The target is the small subunit of the NAD(P)H-dependent nitrite reductase from Dietzia. The site is a patch of strands and loops where acidic side chains lie beside a largely nonpolar surface, and the binder is a nanobody that reaches it with its CDR2 and CDR3 loops. All structures and outcomes here are computed predictions, with no binding measured.

Target sequence: MGRRAPRRDRRLPGRRLIPGRGVAALLPDGRQVAVYKIDDDEVRALCNIDPVARAAVMSRGLVGDRAGEPAVISPIGKQAYALADGRGLDDPSHGLSVFPARVAADGTVFVATQPAVRHARVIAA

Starting nanobody: QVQLVESGGGLVQTGGSLRLSCAASGRTLSSYTLGWFRQAPGKEREFVSSIRWKHGWMFYANSVKGRFTISRDNAKNTVYLQMNSLKAEDTAVYYCAASRTKPLTGLKEDFVDYWGQGTQVTVSS

Co-folded model of the target and the binder:
């Protein structure tokens, strides 16, 4: 019998990721995602557009926290967004869509082309 | 095999404070999430708080945010739960829990790998 339609994934070489840092990746539909390395076998992918700054800068942000809650912090204006669901921790009216991502055994990073947690799309200037 | 030993439970007046301790032994904790669950009489066991050991990321149930603080001591392989402003509804058996999973939210009971024996906390008026 036929298989399910395969998930459309964007592939990235895992060796280019520095722990606590992100890289930008372009999805086939033109959306930009920031992919962060949390640990050797752990990555997170969120929208690269900071909705407060209206700029595609989140990949230059740093993984950190607010009062212990894991977050990525924008390099502009220092807005924090939760890694788990992308909600704005300083301004809840904004958020970053979250894309499923995983690290394969050979170190290859896969990022889904559709978000699992959706927030309003914002167009970068 | 991880073994968990709780201590610090007891009887306390409403508005008072207690500090629970959970000493872990058997393995290094760097790949674990440790935390606390509680079970009141006649109720299901519920999540209270957890800490992702390596990163120090902390999670709380809404019912305890602002009143309870989780922390860890790397040298002693011990997690603590500081409980302030205690209420009658905090009366329960408190269980230390350890999981190999590393969620970016609160720890789910289904993913707990090791449990402590439990320590009774009773809050009286």
């Amino acid at each position: 019998m036929g298989r399910r339609a395969p998930r459309r994934d964007r592939r990235l070489p895992g060796r280019r990721l520095i722990p606590g840092r992100g890289v930008a990746a372009l999805l086939p539909d033109g959306r930009q995602v920031a992919v962060y390395k949390i640990d050797d076998d752990e990555v997170r992918a969120l929208c690269n557009i900071d909705p407060v700054a209206r700029a595609a800068v989140m990949s230059r942000g740093l993984v950190g926290d607010r009062a212990g809650e894991p977050a990525v912090i924008s390099p502009i204006g220092k807005q924090a967004y939760a890694l788990a669901d992308g909600r704005g921790l300083d301004d809840p009216s904004h958020g970053l869509s979250v894309f499923p991502a995983r690290v394969a055994a050979d170190g290859t990073v896969f990022v889904a082309t559709q978000p699992a947690v959706r927030h309003a799309r914002v167009i970068a200037a | 095999q991880v073994q968990l030993v709780e201590s610090g439970g007891g009887l306390v007046q409403t508005g008072g404070s207690l500090r629970l301790s959970c000493a872990a032994s058997g393995r290094t904790l760097s790949s674990y999430t440790l935390g606390w669950f509680r079970q009141a009489p006649g109720k299901e066991r519920e999540f209270v708080s957890s800490i992702r050991w390596k990163h120090g990321w902390m999670f709380y149930a809404n019912s305890v945010k602002g009143r309870f603080t989780i922390s860890r001591d790397n040298a002693k392989n011990t997690v603590y739960l500081q409980m302030n402003s205690l209420k009658a509804e905090d009366t329960a058996v408190y269980y230390c829990a350890a999981s190999r999973t590393k969620p970016l939210t609160g720890l789910k009971e289904d993913f707990v790998d090791y449990w402590g024996q439990g320590t009774q906390v009773t809050v009286s008026s």

Residues are numbered sequentially along each chain, not by an antibody scheme. At the start, the binder's R52, K54 and K102 form salt bridges with the target's E42, D39 and D41, respectively. The binder's W57, F59 and L104 gather around the target's P70.

Round 1 combines R52L, K54R and F59P in CDR2, changing the partners of the target's E42 and D39 and a ring that rests on its P70. The variant ranks far worse than the starting design, and it cannot be placed reliably on the target. Leucine cannot make a salt bridge and proline may distort the backbone, but their effects cannot be separated here.

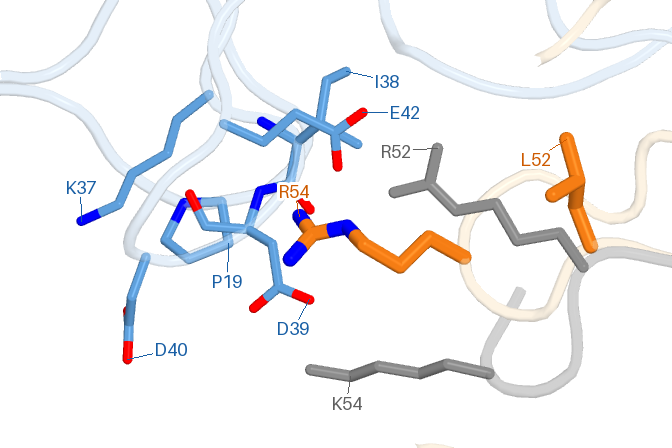
K54R and R52L, laid onto the earlier pose near target I38, D39 and E42, with old side chains gray, new ones orange and target residues blue. The close-ups each come from a single predicted structure, whose polar contacts are dashed; a bond that most other predictions lack is treated as absent in the text.

Round 2 pairs M58L with F111E. In CDR2, M58 lies against the target's G68 and shares a backbone hydrogen bond with it, while F111 in CDR3 has no lasting contact. The variant is a better predicted binder, and both substitutions are carried forward. L58 keeps the same contacts and E111 gains none, so the contacts do not explain the improvement.

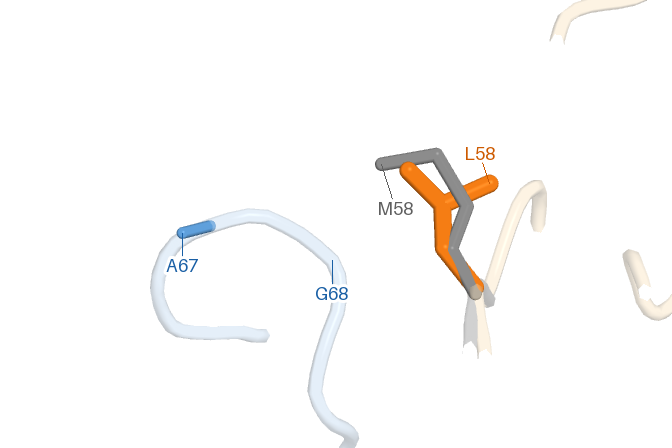
M58L beside target A67 and G68.

Round 3 tries R52S, W57Q and L104I. R52 pairs with the target's E42, W57 covers its I38, V63 and P70, and L104 nestles among its R44, P70, L83 and A84. This ranks far worse than the best design so far, and no dependable complex emerges. Losing a charge and a broad aromatic surface together is a plausible cause.

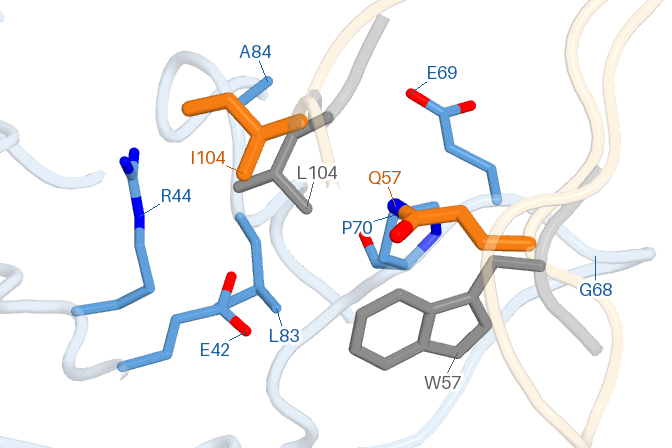
L104I and W57Q, laid onto the earlier pose near target R44, P70, L83 and A84.

Round 4 applies R52K and K102Y to the residues that pair with the target's E42 and D41. The result is a much poorer predicted binder, with an uncertain placement. Lysine keeps the charge but lacks arginine's reach and forked hydrogen-bonding group, which may matter, although the charge lost at 102 could also be responsible.

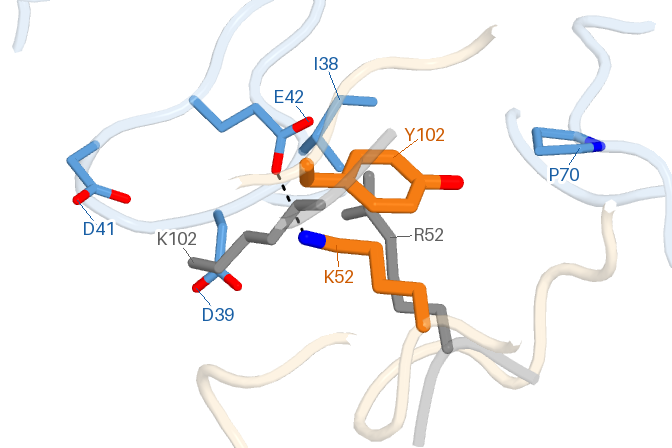
R52K and K102Y near target D39, D41 and E42.

Round 5 makes one substitution, L58G, at the residue lying against the target's G68. It ranks far worse. G58 only grazes G68, and the backbone hydrogen bond is gone. Glycine has the atoms for that bond, so the side chain probably helps by supplying packing and keeping the backbone steady.

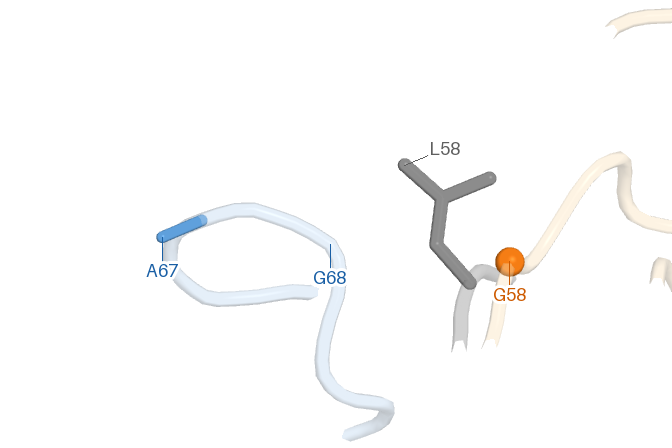
L58G beside target A67 and G68.

Round 6 brings together L58Y, F59A and T105S. L58 and F59 sit on the target's G68 and P70, and T105 in CDR3 just brushes its A84. The variant is a far poorer predicted binder. Y58 keeps the G68 contacts and adds packing and a hydrogen bond with the target's A67, but A59 and S105 make no stable contact. The additions may fail to repay the loss of the ring on P70.

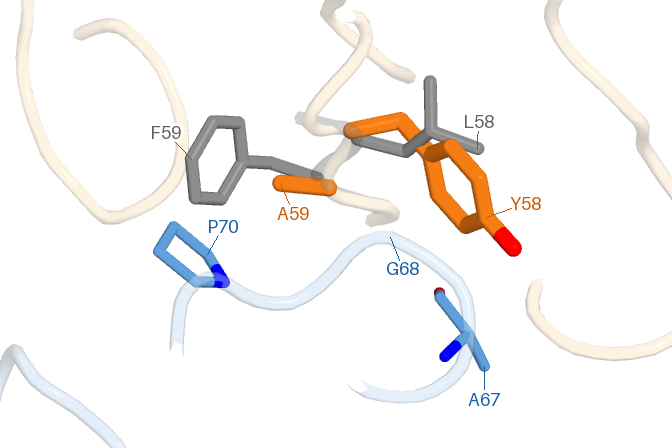
L58Y and F59A with target A67, G68 and P70.

Round 7 tests R52K, K54H and L104Y, altering the bridges to the target's E42 and D39 and the leucine beside its L83. It ranks far worse, with no trustworthy binding arrangement. Histidine is mostly neutral, so both bridges may weaken at once, and the bulkier tyrosine could add to the cost.

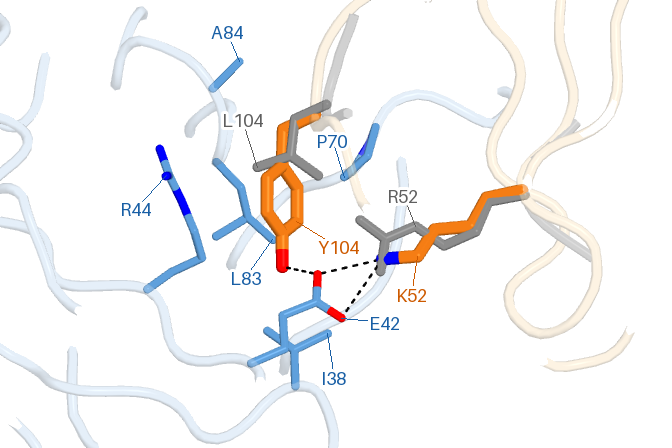
L104Y and R52K near target E42, R44, P70 and L83.

Round 8 introduces H55Q, P103S and E109P. In CDR2, H55 leans on the target's I38 and hydrogen-bonds to its backbone, while the two CDR3 residues have no persistent contact. The variant ranks better and becomes the best design so far, with all three substitutions kept. Q55 retains only the packing, and S103 and P109 still lack partners. Elsewhere, W57 gains a hydrogen bond to the backbone of the target's G64, and K102 loses its bridge to the target's D41. The loops may settle differently, but no single substitution can take the credit.

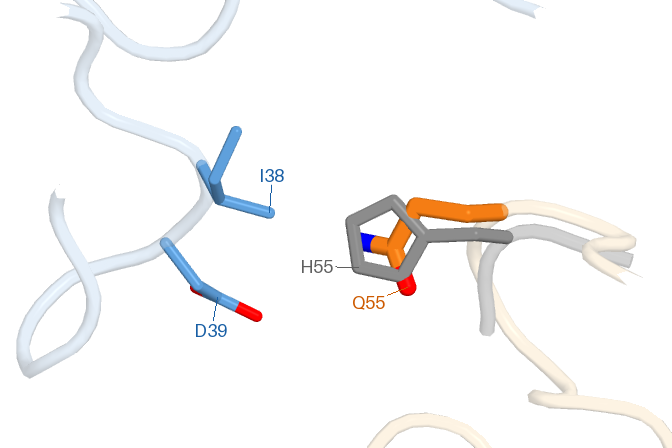
H55Q beside target I38 and D39.

Round 9 puts L58N at the contact with the target's G68. It is a poorer predicted binder, although N58 preserves both the packing and the backbone bond. The contacts leave this unexplained; perhaps a polar amide is costlier than leucine to shield from water.

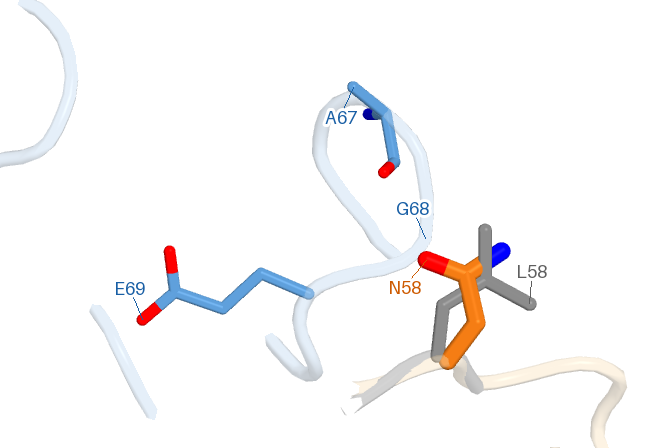
L58N near target A67, G68 and E69.

Round 10 uses K54N to change only the lysine paired with the target's D39. It ranks worse. The shorter, neutral asparagine holds no contact with the target, which suggests that the salt bridge contributes to predicted binding.

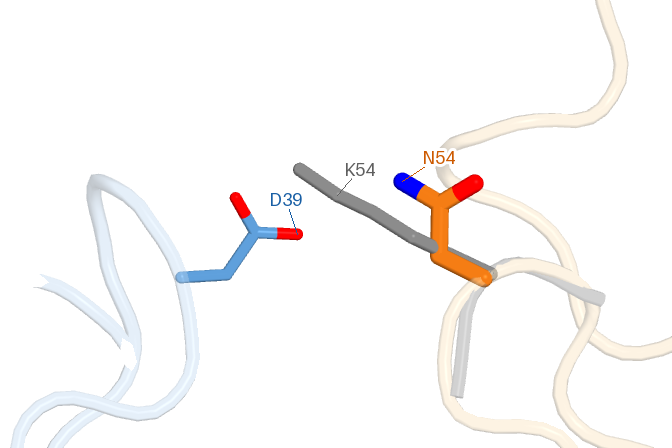
K54N with target D39.

Round 11 combines L58I, at the target's G68, with L104Y, on the patch formed by its R44, P70, L83 and A84. The pair ranks worse. Y104 keeps that packing and adds a hydrogen bond to the target's E42, but I58 loses the backbone bond and scarcely reaches G68. W57 also slips off the target's V63. Isoleucine branches close to the backbone and may fit poorly at 58, though the tyrosine could share the blame.

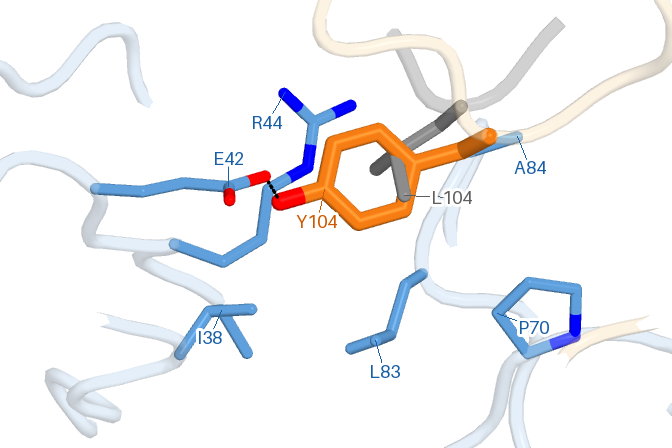
L104Y among target E42, R44, P70, L83 and A84.

Round 12 changes the same two leucines and the partner of the target's D39, through K54Y, L58I and L104F. This is a much poorer predicted binder, and its position on the target is unresolved. Losing the charge at 54 probably compounds any trouble at the other two positions.

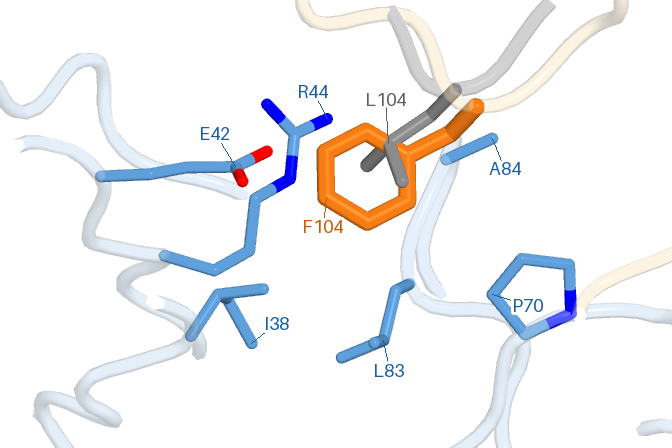
L104F near target R44, P70, L83 and A84.

Round 13 makes R52K, Q55M and K102D. R52 bridges to the target's E42 while sitting near its like-charged R44, Q55 touches its I38, and K102 now rests against E42. The variant ranks far worse and yields no reliable complex. Aspartate at 102 may be repelled by the target's D41 and E42, but its effect is entangled with those of the other substitutions.

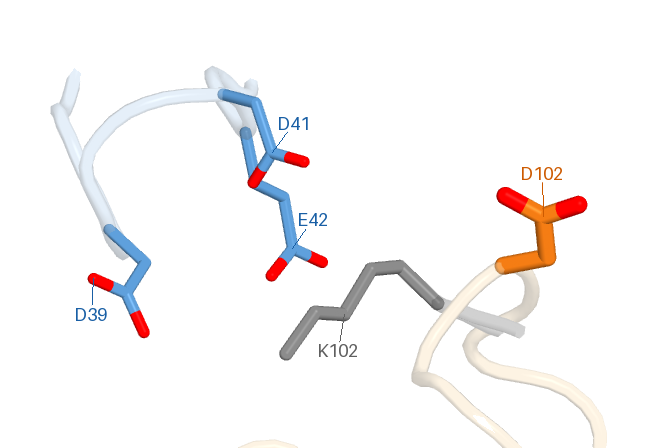
K102D, laid onto the earlier pose near target D39, D41 and E42.

Round 14 tries Q55L, F59E and L104M, where Q55 meets the target's I38 and the other two flank its P70. It ranks far worse. L55 hardly meets I38, E59 and M104 have no stable contacts, and W57 loses the target's V63. The nonpolar cluster seems to come apart, perhaps partly because a charged glutamate is a poor partner for a proline ring.

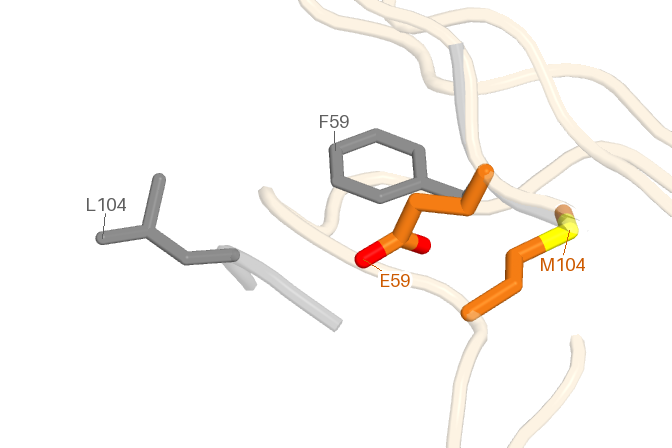
L104M and F59E, with the old binder laid onto the new pose.

Round 15 tests K54R alone, at the bridge to the target's D39. It ranks about the same, and the best design so far keeps lysine. R54 forms the same bridge. Read alongside K54N, this suggests that positive charge matters more here than the exact shape.

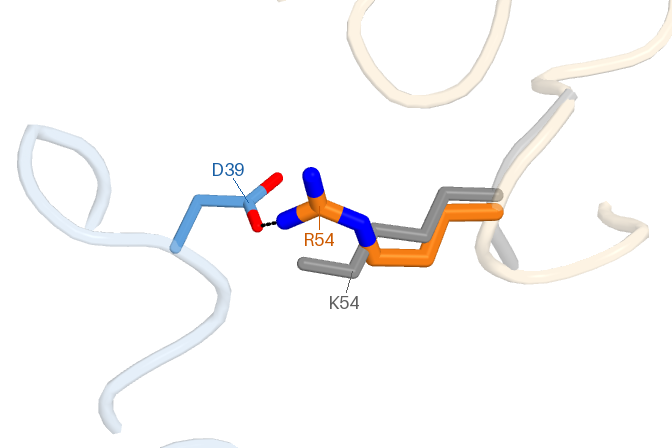
K54R with target D39.

Round 16 pairs G56Y in CDR2 with S103W in CDR3. G56 only skims the target's G68, and S103 has no regular partner. The variant is a far poorer predicted binder. Neither ring adds a contact, although K102 regains its bridge to the target's D41. The contacts do not account for the drop; bulky residues may disturb the shapes of the loops, especially where one replaces a flexible glycine.

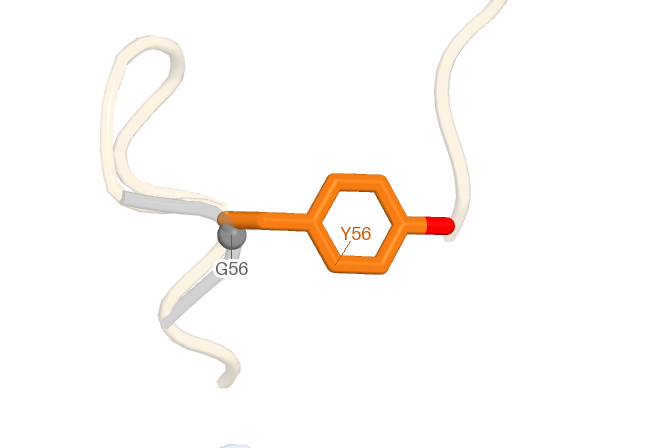
G56Y in the binder.

Round 17 makes Q55R, at the residue resting on the target's I38. It ranks better and is carried forward. R55 hydrogen-bonds to the backbone of I38 and forms a salt bridge with the target's D39, against which K54 now also packs. Arginine's long, charged side chain likely suits this spot because it can serve a backbone oxygen and a carboxylate together.

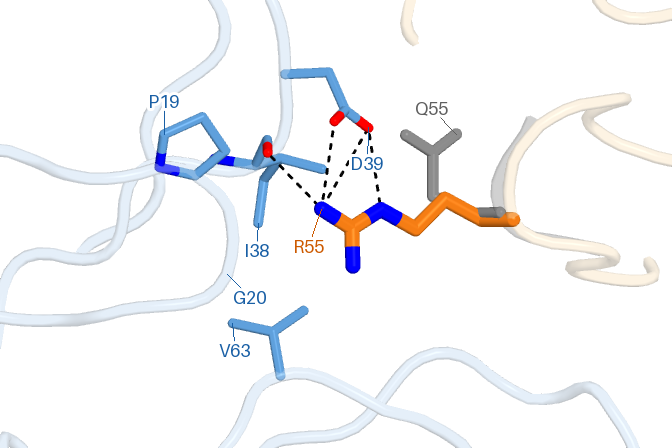
Q55R near target G20, I38 and D39.

Round 18 combines R52Y and G56Y, replacing the arginine paired with the target's E42 and the glycine that skims its G68. It ranks far worse, with no convincing placement. Loss of the salt bridge is a likely contributor, but G56Y also appears in round 16, so either substitution could be at fault.

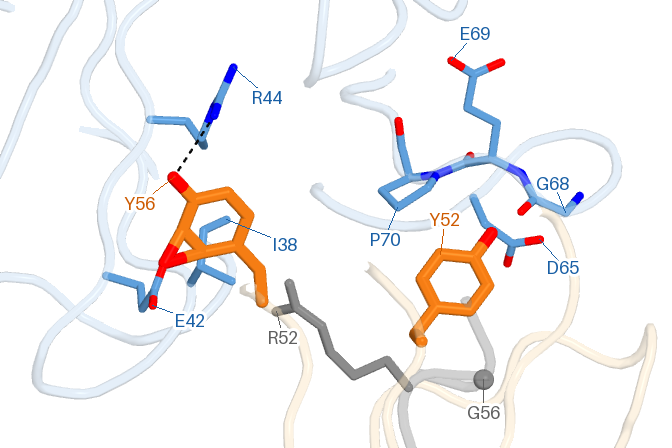
R52Y and G56Y near target E42, R44, G68 and P70.

The best design overall comes from round 17 and is a far better predicted binder than the start. Relative to the starting nanobody, it carries H55R, M58L, P103S, E109P and F111E.

Final sequence: QVQLVESGGGLVQTGGSLRLSCAASGRTLSSYTLGWFRQAPGKEREFVSSIRWKRGWLFYANSVKGRFTISRDNAKNTVYLQMNSLKAEDTAVYYCAASRTKSLTGLKPDEVDYWGQGTQVTVSS

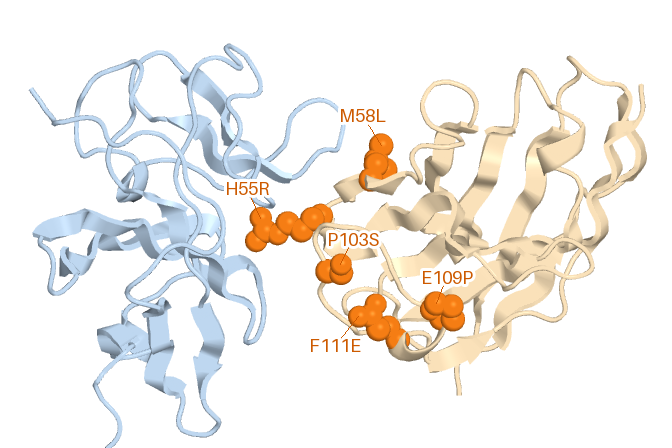
The final complex, with the target pale blue, the binder pale orange and side chains that differ from the start as orange spheres.

For this target, the predictions favor positive side chains facing the acidic stretch: lysine or arginine at binder position 54 and arginine at 55 for the target's D39, and arginine at 52 for its E42. Every variant that replaces R52, even with lysine, loses a reliable placement, although each also carries other substitutions. The binder's K102, which ends up against E42 with a backbone hydrogen bond to the target's R44, is likewise never changed alone.

Beside these charges, the predictions favor nonpolar packing around the target's P70, supplied by the binder's aromatic W57 and F59 and its L104, though that evidence also comes from combined substitutions. Leucine at 58, with its backbone bonded to the target's G68, fares better than glycine or asparagine. The predictions argue against removing the charge at 54 and, less directly, against replacing R52, stripping the rings from 57 or 59, placing an acid at 102, or adding bulk at 56 and 103.